# Side-chain changes in a minibinder against ribosomal protein bS6

The target is the small ribosomal subunit protein bS6 from the Patescibacteria group: MRKYRLILVLKSDIKKEEKQKLLDDVKKWAGKISEEKVEEIGEKKFAYTIKHEKKGDYVMIRFSSERVEGDLEKRILMQNSVLRHLLIRD

The starting design is a helical minibinder of 74 residues: EEYLAFEFQEALEIIVAMGDDDESDLEEAVEMAGALINMYEEEYGDDEEVEEALELAKSQKEEFKERLEALKKR

Folding the sequences together gives this model.
């Protein structure tokens, strides 16, 4: 019932296979979702350094869910390839 | 563990880095800034710690909107 935007800021040197697996995992970790769309935004330079990185690969996942799994963000925080994430409820 | 203003400012910086001179990215940044502001106003609107961060976010959203309009005129 609610629409979400999940921004993932990834290390810019992430391997293609690792990135795909991460995106697949994130969709699974979110639980029962629908109408999911992955938007590749691309590399962006940071105003400040994050985890010794000056840039990151931005990916947005739009999806609908009645209730996002409570462990989603914790699981994302455990991923070394993710510099930052932002979950916004529209 | 969680400093409310610090978490809000980090979220805003994610959005700021996204909003370069690409019209599509700027449109997304404006929408995300609006959603972030609404989320924090609903949850923490009376919190003094958040109030200053909210004003900064609203100012940044307006800056993105001005840049977006300028791009559309070119």
């Amino acid at each position: 019932m609610r629409k979400y935007r999940l921004i993932l800021v990834l290390k810019s040197d992430i391997k293609k296979e690792e990135k795909q697996k991460l995106l697949d995992d994130v969709k699974k970790w979110a639980g029962k979702i629908s109408e999911e769309k992955v938007e590749e935004i691309g590399e962006k330079k940071f105003a400040y350094t994050i985890k010794h990185e000056k840039k990151g690969d931005y990916v947005m996942i739009r999806f609908s869910s009645e209730r996002v799994e409570g462990d989603l963000e914790k699981r994302i925080l455990m991923q070394n390839s993710v510099l930052r994430h932002l979950l916004i409820r529209d | 563990e969680e400093y409310l203003a610090f978490e809000f400012q980090e979220a805003l910086e994610i959005i700021v880095a996204m909003g370069d001179d690409d019209e599509s990215d700027l449109e997304e940044a404006v929408e995300m800034a609006g959603a972030l502001i609404n989320m924090y106003e609903e949850e923490y609107g009376d919190d003094e710690e958040v109030e200053e961060a909210l004003e900064l976010a609203k100012s940044q959203k307006e800056e993105f909107k001005e840049r977006l309009e300028a791009l559309k005129k070119r």

The site lies mainly on the target's β-strands, where Ile7, Ile41, Tyr58, Met60, Leu86 and Ile88 offer a hydrophobic surface alongside the basic residues Arg5, Lys44, Arg62, Arg84 and Arg89. The binder meets it with its first two helices and the loop between them. Each trial mutates the working design, meaning the best design so far, and is judged against it. All structures and effects on binding are computed rather than measured, and may be mistaken.

## 1. E13F and M18E

Both mutations fall in the binder's first helix, where Glu13 rests against target Tyr48 and Met18 against target Ile41 and Tyr58. Computed binding drops sharply, and the starting design is retained. The variant cannot be placed reliably on the target. A likely cause is the cost of burying a charge where methionine covered hydrophobic side chains, although the phenylalanine may contribute.

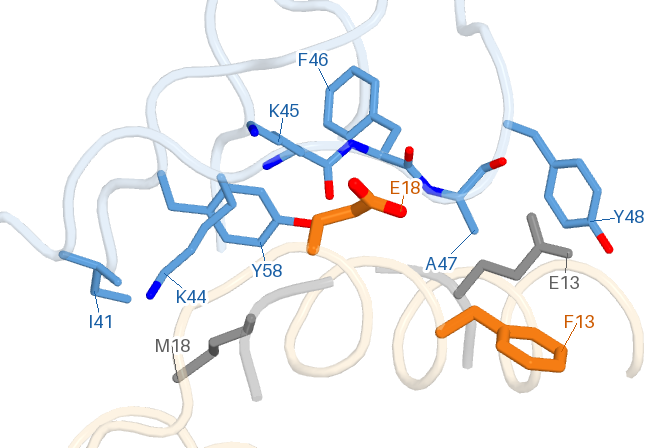
M18E and E13F overlaid on the earlier pose near target Ile41, Tyr48 and Tyr58, with old side chains gray, new ones orange and target residues blue. Each close-up shows one of several predicted models, with close polar atoms joined by dashes; the text follows the consensus of the predictions, so the two can differ.

## 2. E10S and M39Q

Binder Glu10, in the first helix, forms a salt bridge with target Arg84, while binder Met39, in the second, lies against target Ile88. Replacing them with serine and glutamine leaves predicted binding about level, and neither is kept. Ser10 makes a backbone hydrogen bond with Arg84, and Gln39 bonds to the backbone of target Arg89. The new polar contacts may roughly repay those lost.

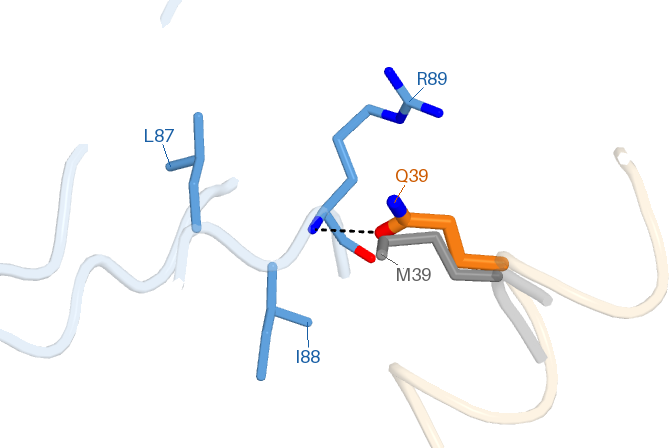
M39Q beside target Leu87, Ile88 and Arg89.

## 3. F6Q and E43D

Neither Phe6 in the binder's first helix nor Glu43 in its second has a lasting contact with the target. Mutating them to glutamine and aspartate is predicted to strengthen binding, and the variant becomes the working design. Gln6 remains unengaged, but Asp43 forms a salt bridge with target Arg89. The shorter acid probably positions its charge better, though the trial does not separate the two mutations.

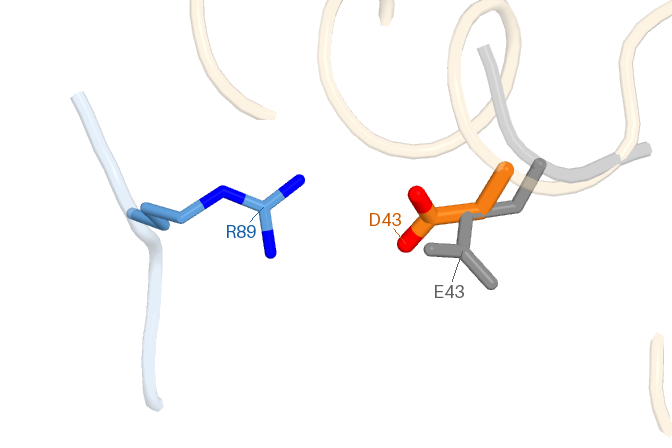
E43D with target Arg89.

## 4. E10D and E42R

This trial shortens binder Glu10, which now only grazes target Arg84, and reverses the charge of binder Glu42, a second-helix partner of target Arg89. Computed binding hardly moves, so the working design stands. Asp10 gains a backbone hydrogen bond with Arg84, and Arg42 bonds to the backbone of Arg89 while bringing like charges together. Contacts also shift elsewhere, including a new hydrogen bond from binder Glu13 to target Tyr48. Such gains may offset the lost salt bridge.

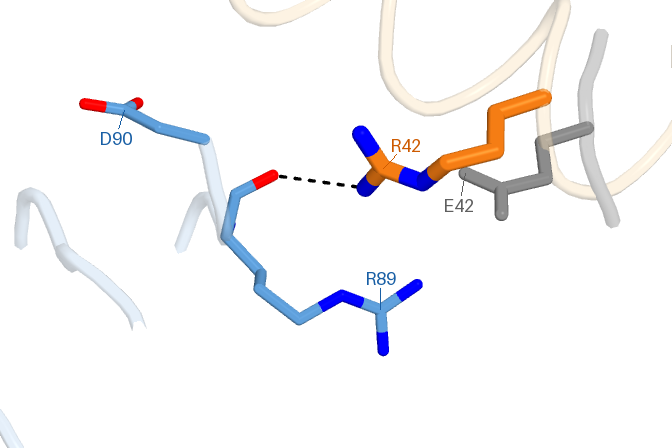
E42R near target Arg89 and Asp90.

## 5. A11V and E42W

Larger side chains replace binder Ala11, which sits in the first helix against target Leu86, and binder Glu42, which pairs with target Arg89. The variant is expected to be a much weaker binder and is set aside. No dependable bound arrangement emerges, so contacts cannot explain the loss. Branched valine may crowd Leu86, or tryptophan may fit poorly beside Arg89.

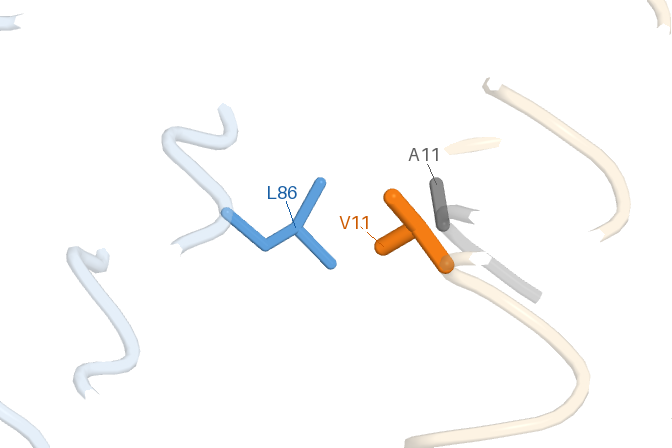
A11V overlaid on the earlier pose, next to target Leu86.

## 6. A11G and M32S

Here two binder side chains shrink: Ala11, touching target Leu86, and Met32, which extends from the second helix to target Ile7 and Ile88. Computed binding goes up, and both mutations are carried forward. Gly11 scarcely reaches Leu86, while Ser32 forms a hydrogen bond with target Arg5. Binder Glu31 switches its salt bridge from target Arg5 to Arg62, and binder Ile14 loses contact with Leu86. Smaller residues may let the helices settle more favorably despite the reduced packing, but neither mutation can be credited alone.

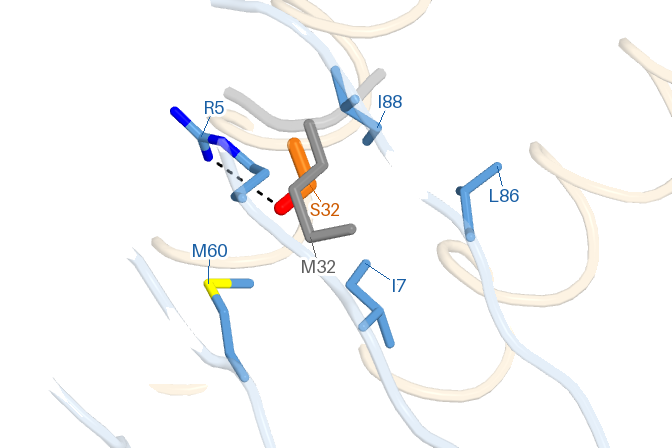
M32S among target Arg5, Ile7, Met60, Leu86 and Ile88.

## 7. D20T and D25F

Binder Asp20 in the loop and Asp25 in the second helix both form salt bridges with target Lys44. Exchanging them for threonine and phenylalanine is predicted to weaken binding, and the working design is unchanged. Thr20 finds no stable partner, while Phe25 leans on target Ile41. Binder Met18 gains a backbone hydrogen bond with Lys44, but removing both acids at once probably leaves the lysine's charge poorly satisfied.

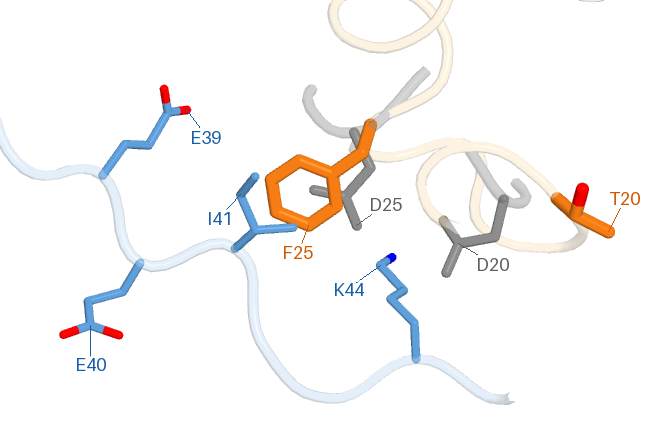
D25F and D20T near target Glu39, Ile41 and Lys44.

## 8. A17D

Ala17, in the binder's first helix, brushes target Lys44, Lys45 and Tyr58. With aspartate in its place, predicted binding is essentially the same, and alanine stays. Asp17 contacts target Phe46 and hydrogen-bonds to the backbone of target Ala47, while binder Glu31 loses its bridge to target Arg62. That loss, or the cost of stripping water from the carboxylate, may cancel the gains.

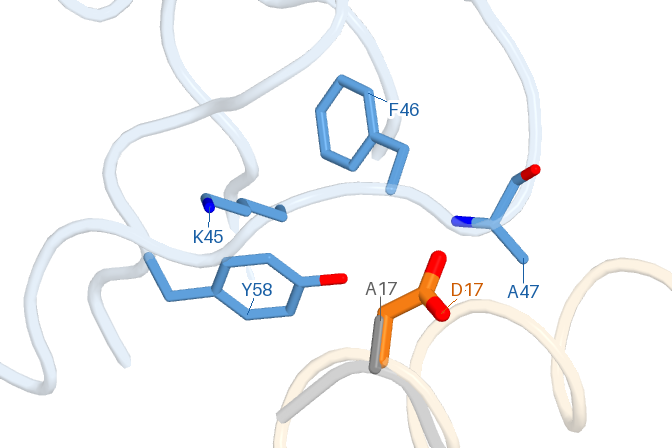
A17D with target Lys45, Phe46, Ala47 and Tyr58.

## 9. S32F and M39E

In the binder's second helix, phenylalanine replaces Ser32, which bonds to target Arg5, and glutamate replaces Met39, which lies across target Ile88 and Arg89. The pair is predicted to weaken binding greatly and is discarded. The modelled complex is too uncertain to assign contacts. A rigid ring may not fit where serine and flexible methionine did, and a carboxylate is probably a poor neighbor for Ile88.

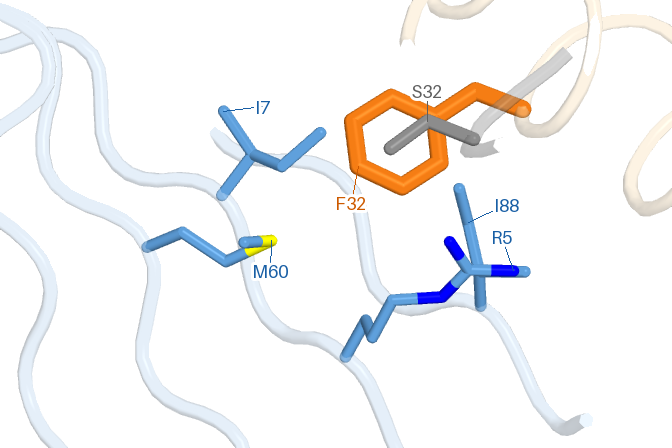
S32F among target Arg5, Ile7, Met60 and Ile88.

## 10. M39L and E42D

Leucine takes the place of binder Met39, against target Ile88 and Arg89, and aspartate that of binder Glu42, salt-bridged to the same arginine. Computed binding goes down, so neither is adopted. Leu39 makes only glancing contact with those target residues, and Asp42 has no steady partner. Both side chains seem to lack reach. Since trial 4 gave up the Glu42 bridge without net cost, the reduced packing may matter more.

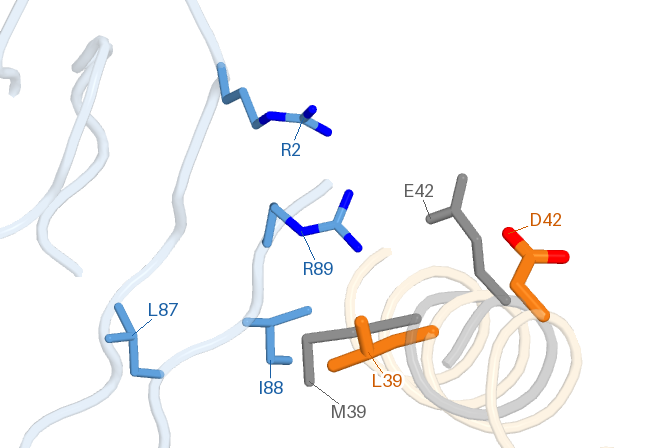
M39L and E42D near target Leu87, Ile88 and Arg89.

## 11. D20Q and E49D

Binder Asp20, the loop residue paired with target Lys44, becomes glutamine, and binder Glu49, a third-helix residue without steady target contact, becomes aspartate. The result is expected to be a stronger binder and takes over as the working design. Gln20 lies along Lys44 and hydrogen-bonds to the backbone of target Lys45. Binder Asp21 now supplies a salt bridge to Lys44, and binder Met18 extends its packing to target Ile7 and Met60. Asp49 remains unengaged, which makes the loop mutation the likelier cause.

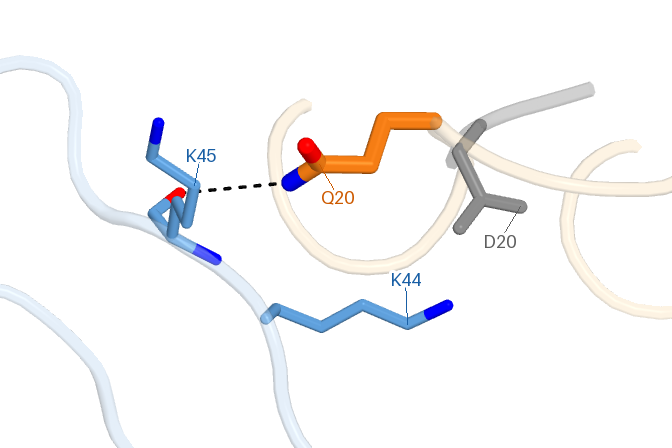
D20Q beside target Lys44 and Lys45.

## 12. D21Y

A single mutation puts tyrosine in place of binder Asp21, the loop's new partner for target Lys44. Computed binding falls steeply, and the aspartate is retained. The variant has no trustworthy placement on the target. Loss of the salt bridge is a plausible reason, although a bulky ring could also distort the loop.

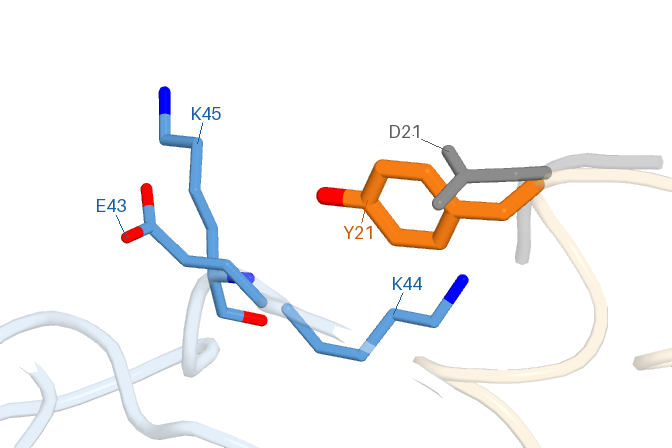
D21Y overlaid on the earlier pose, near target Glu43, Lys44 and Lys45.

## 13. D43V

Binder Asp43, which pairs with target Arg89 from the second helix, is changed to valine. This mutation alone is predicted to weaken binding severely and is not kept. Val43 hardly meets the arginine and cannot complement its charge. The result supports the inference that this salt bridge contributed to the gain in trial 3.

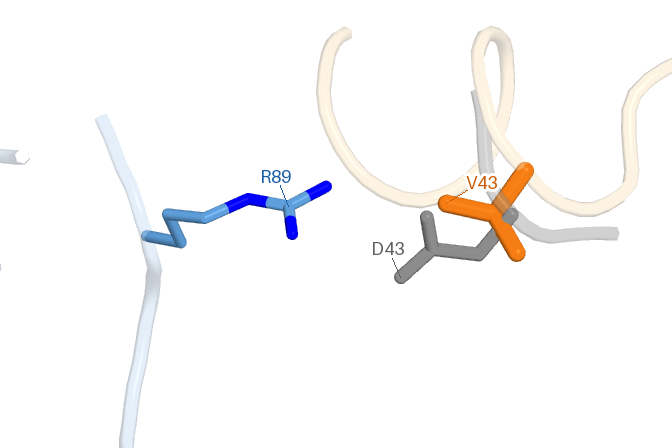
D43V with target Arg89.

## 14. D25S

Serine replaces binder Asp25, which forms a salt bridge with target Lys44 from early in the second helix. Computed binding rises, and the mutation joins the working design. Ser25 hydrogen-bonds to Lys44, which also gains a salt bridge from binder Asp22 and a backbone hydrogen bond with binder Gln20. A small neutral residue may ease repulsion among the binder's acids and let the loop close around the lysine.

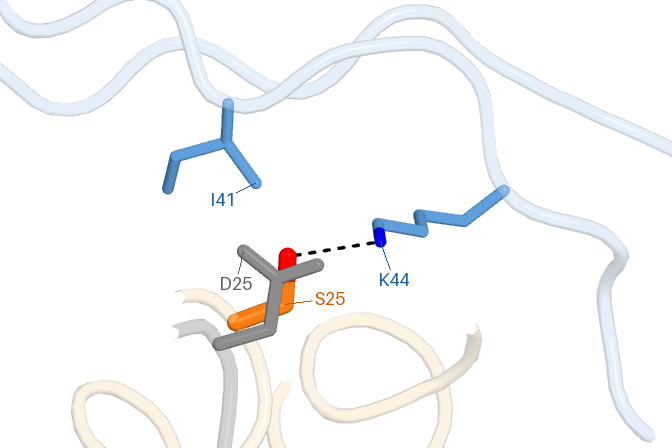
D25S near target Ile41 and Lys44.

## 15. E10I and D22K

Binder Glu10, in marginal contact with target Arg84, becomes isoleucine, while binder Asp22, in the loop and now paired with target Lys44, becomes lysine. A weaker binder is expected, and the working design stays as it is. Ile10 still only skims Arg84, whereas Lys22 loses the salt bridge and lightly touches target Ile41. The charge reversal is the more probable cause, since earlier variants at position 10 made little difference.

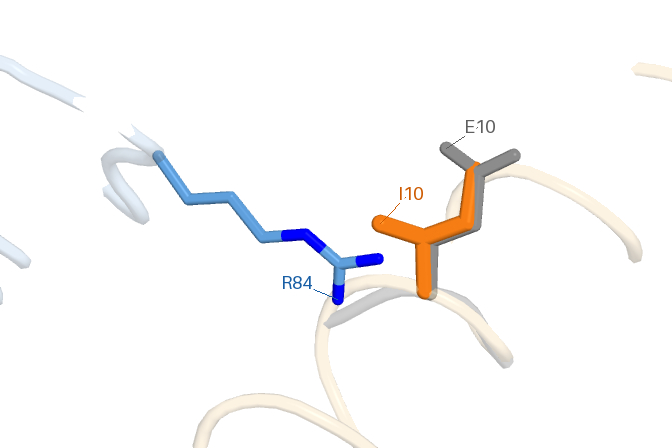
E10I beside target Arg84.

## 16. I14Y and M39W

Aromatic residues replace two binder side chains. Ile14, in the first helix, rests on target Tyr58 and Arg84 and has a backbone hydrogen bond with Tyr58, while Met39 covers target Ile88 and Arg89. Computed binding goes down by a large margin, and both mutations are dropped. Tyr14 keeps the hydrogen bond and the Arg84 contact but packs against target Ile50 instead of Tyr58, and Trp39 retains methionine's partners. These modest changes do not explain so large a loss, though the added bulk may strain the fit.

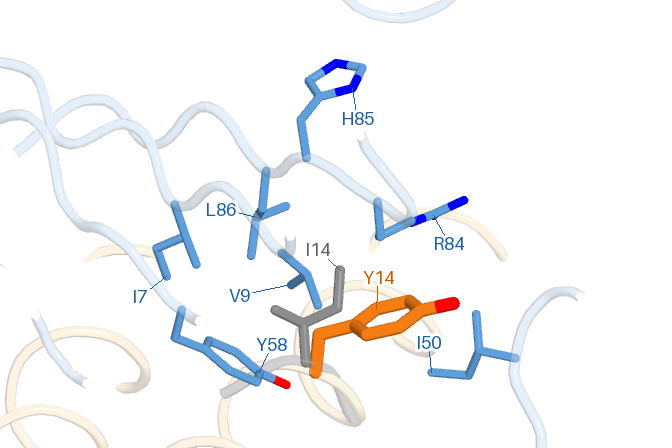
I14Y among target Ile50, Tyr58, Arg84 and Leu86.

## 17. S25D and S32T

In the binder's second helix, Ser25 hydrogen-bonds to target Lys44 and Ser32 to target Arg5. Changing them to aspartate and threonine is predicted to weaken binding, so both serines remain. Thr32 keeps the hydrogen bond and adds packing against Arg5. Asp25 regains its salt bridge, but Lys44 loses its bridge to binder Asp22 and its backbone hydrogen bond with binder Gln20. This reversal of trial 14 could account for the decline, leaving threonine's own effect uncertain.

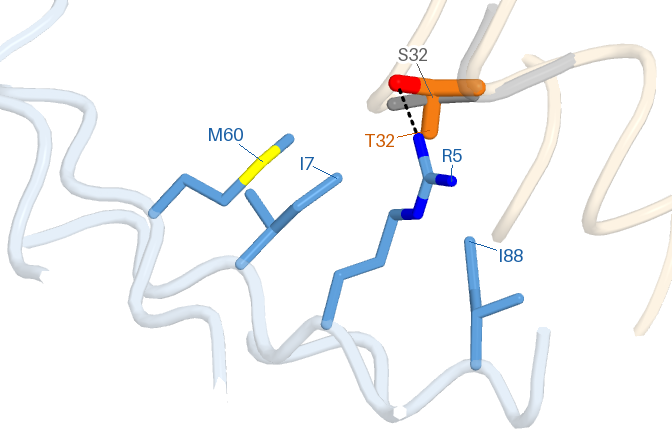
S32T among target Arg5, Ile7, Met60 and Ile88.

## The final design and what the target wants

The best design overall is the one reached in trial 14: EEYLAQEFQEGLEIIVAMGQDDESSLEEAVESAGALINMYEEDYGDDEDVEEALELAKSQKEEFKERLEALKKR

It carries F6Q, A11G, D20Q, D25S, M32S, E43D and E49D. Its interface is modelled with confidence, and it is predicted to bind far more strongly than the starting design.

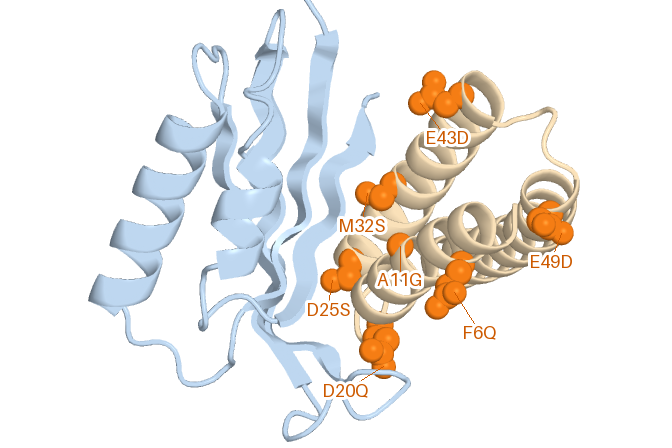
The final complex, with the target pale blue, the binder pale orange and side chains that differ from the start as orange spheres.

The predictions favor nonaromatic hydrophobic residues over the target's strands. Binder Ile14 covers target Tyr58 and Arg84, binder Ile15 meets target Leu86, and binder Met18 spans target Ile7, Ile41, Tyr58 and Met60. Binder Leu36 and Met39 share target Ile88, and a long, unbranched side chain appears to suit position 39. Small residues are favored at binder positions 11 and 32, where glycine and serine helped as a pair.

Around this surface, the predictions favor acidic and polar partners for the target's basic residues. Binder Glu28 pairs with target Arg5 and Arg62, and binder Glu31 with the latter. Binder Glu42 and Asp43 engage target Arg89, with the clearer evidence for Asp43. Target Lys44 is best served by a mixture, in which binder Asp21 and Asp22 supply charge while Gln20 and Ser25 supply hydrogen bonds.

The predictions argue against removing the acids at binder positions 21 and 43, or restoring one at 25. Less certainly, because the mutations came in pairs, they disfavor an acid at 18 or 39, a positive charge at 22 and added bulk at 11. Every variant that introduced an aromatic ring at the interface also lowered computed binding, although only D21Y tested such a change alone.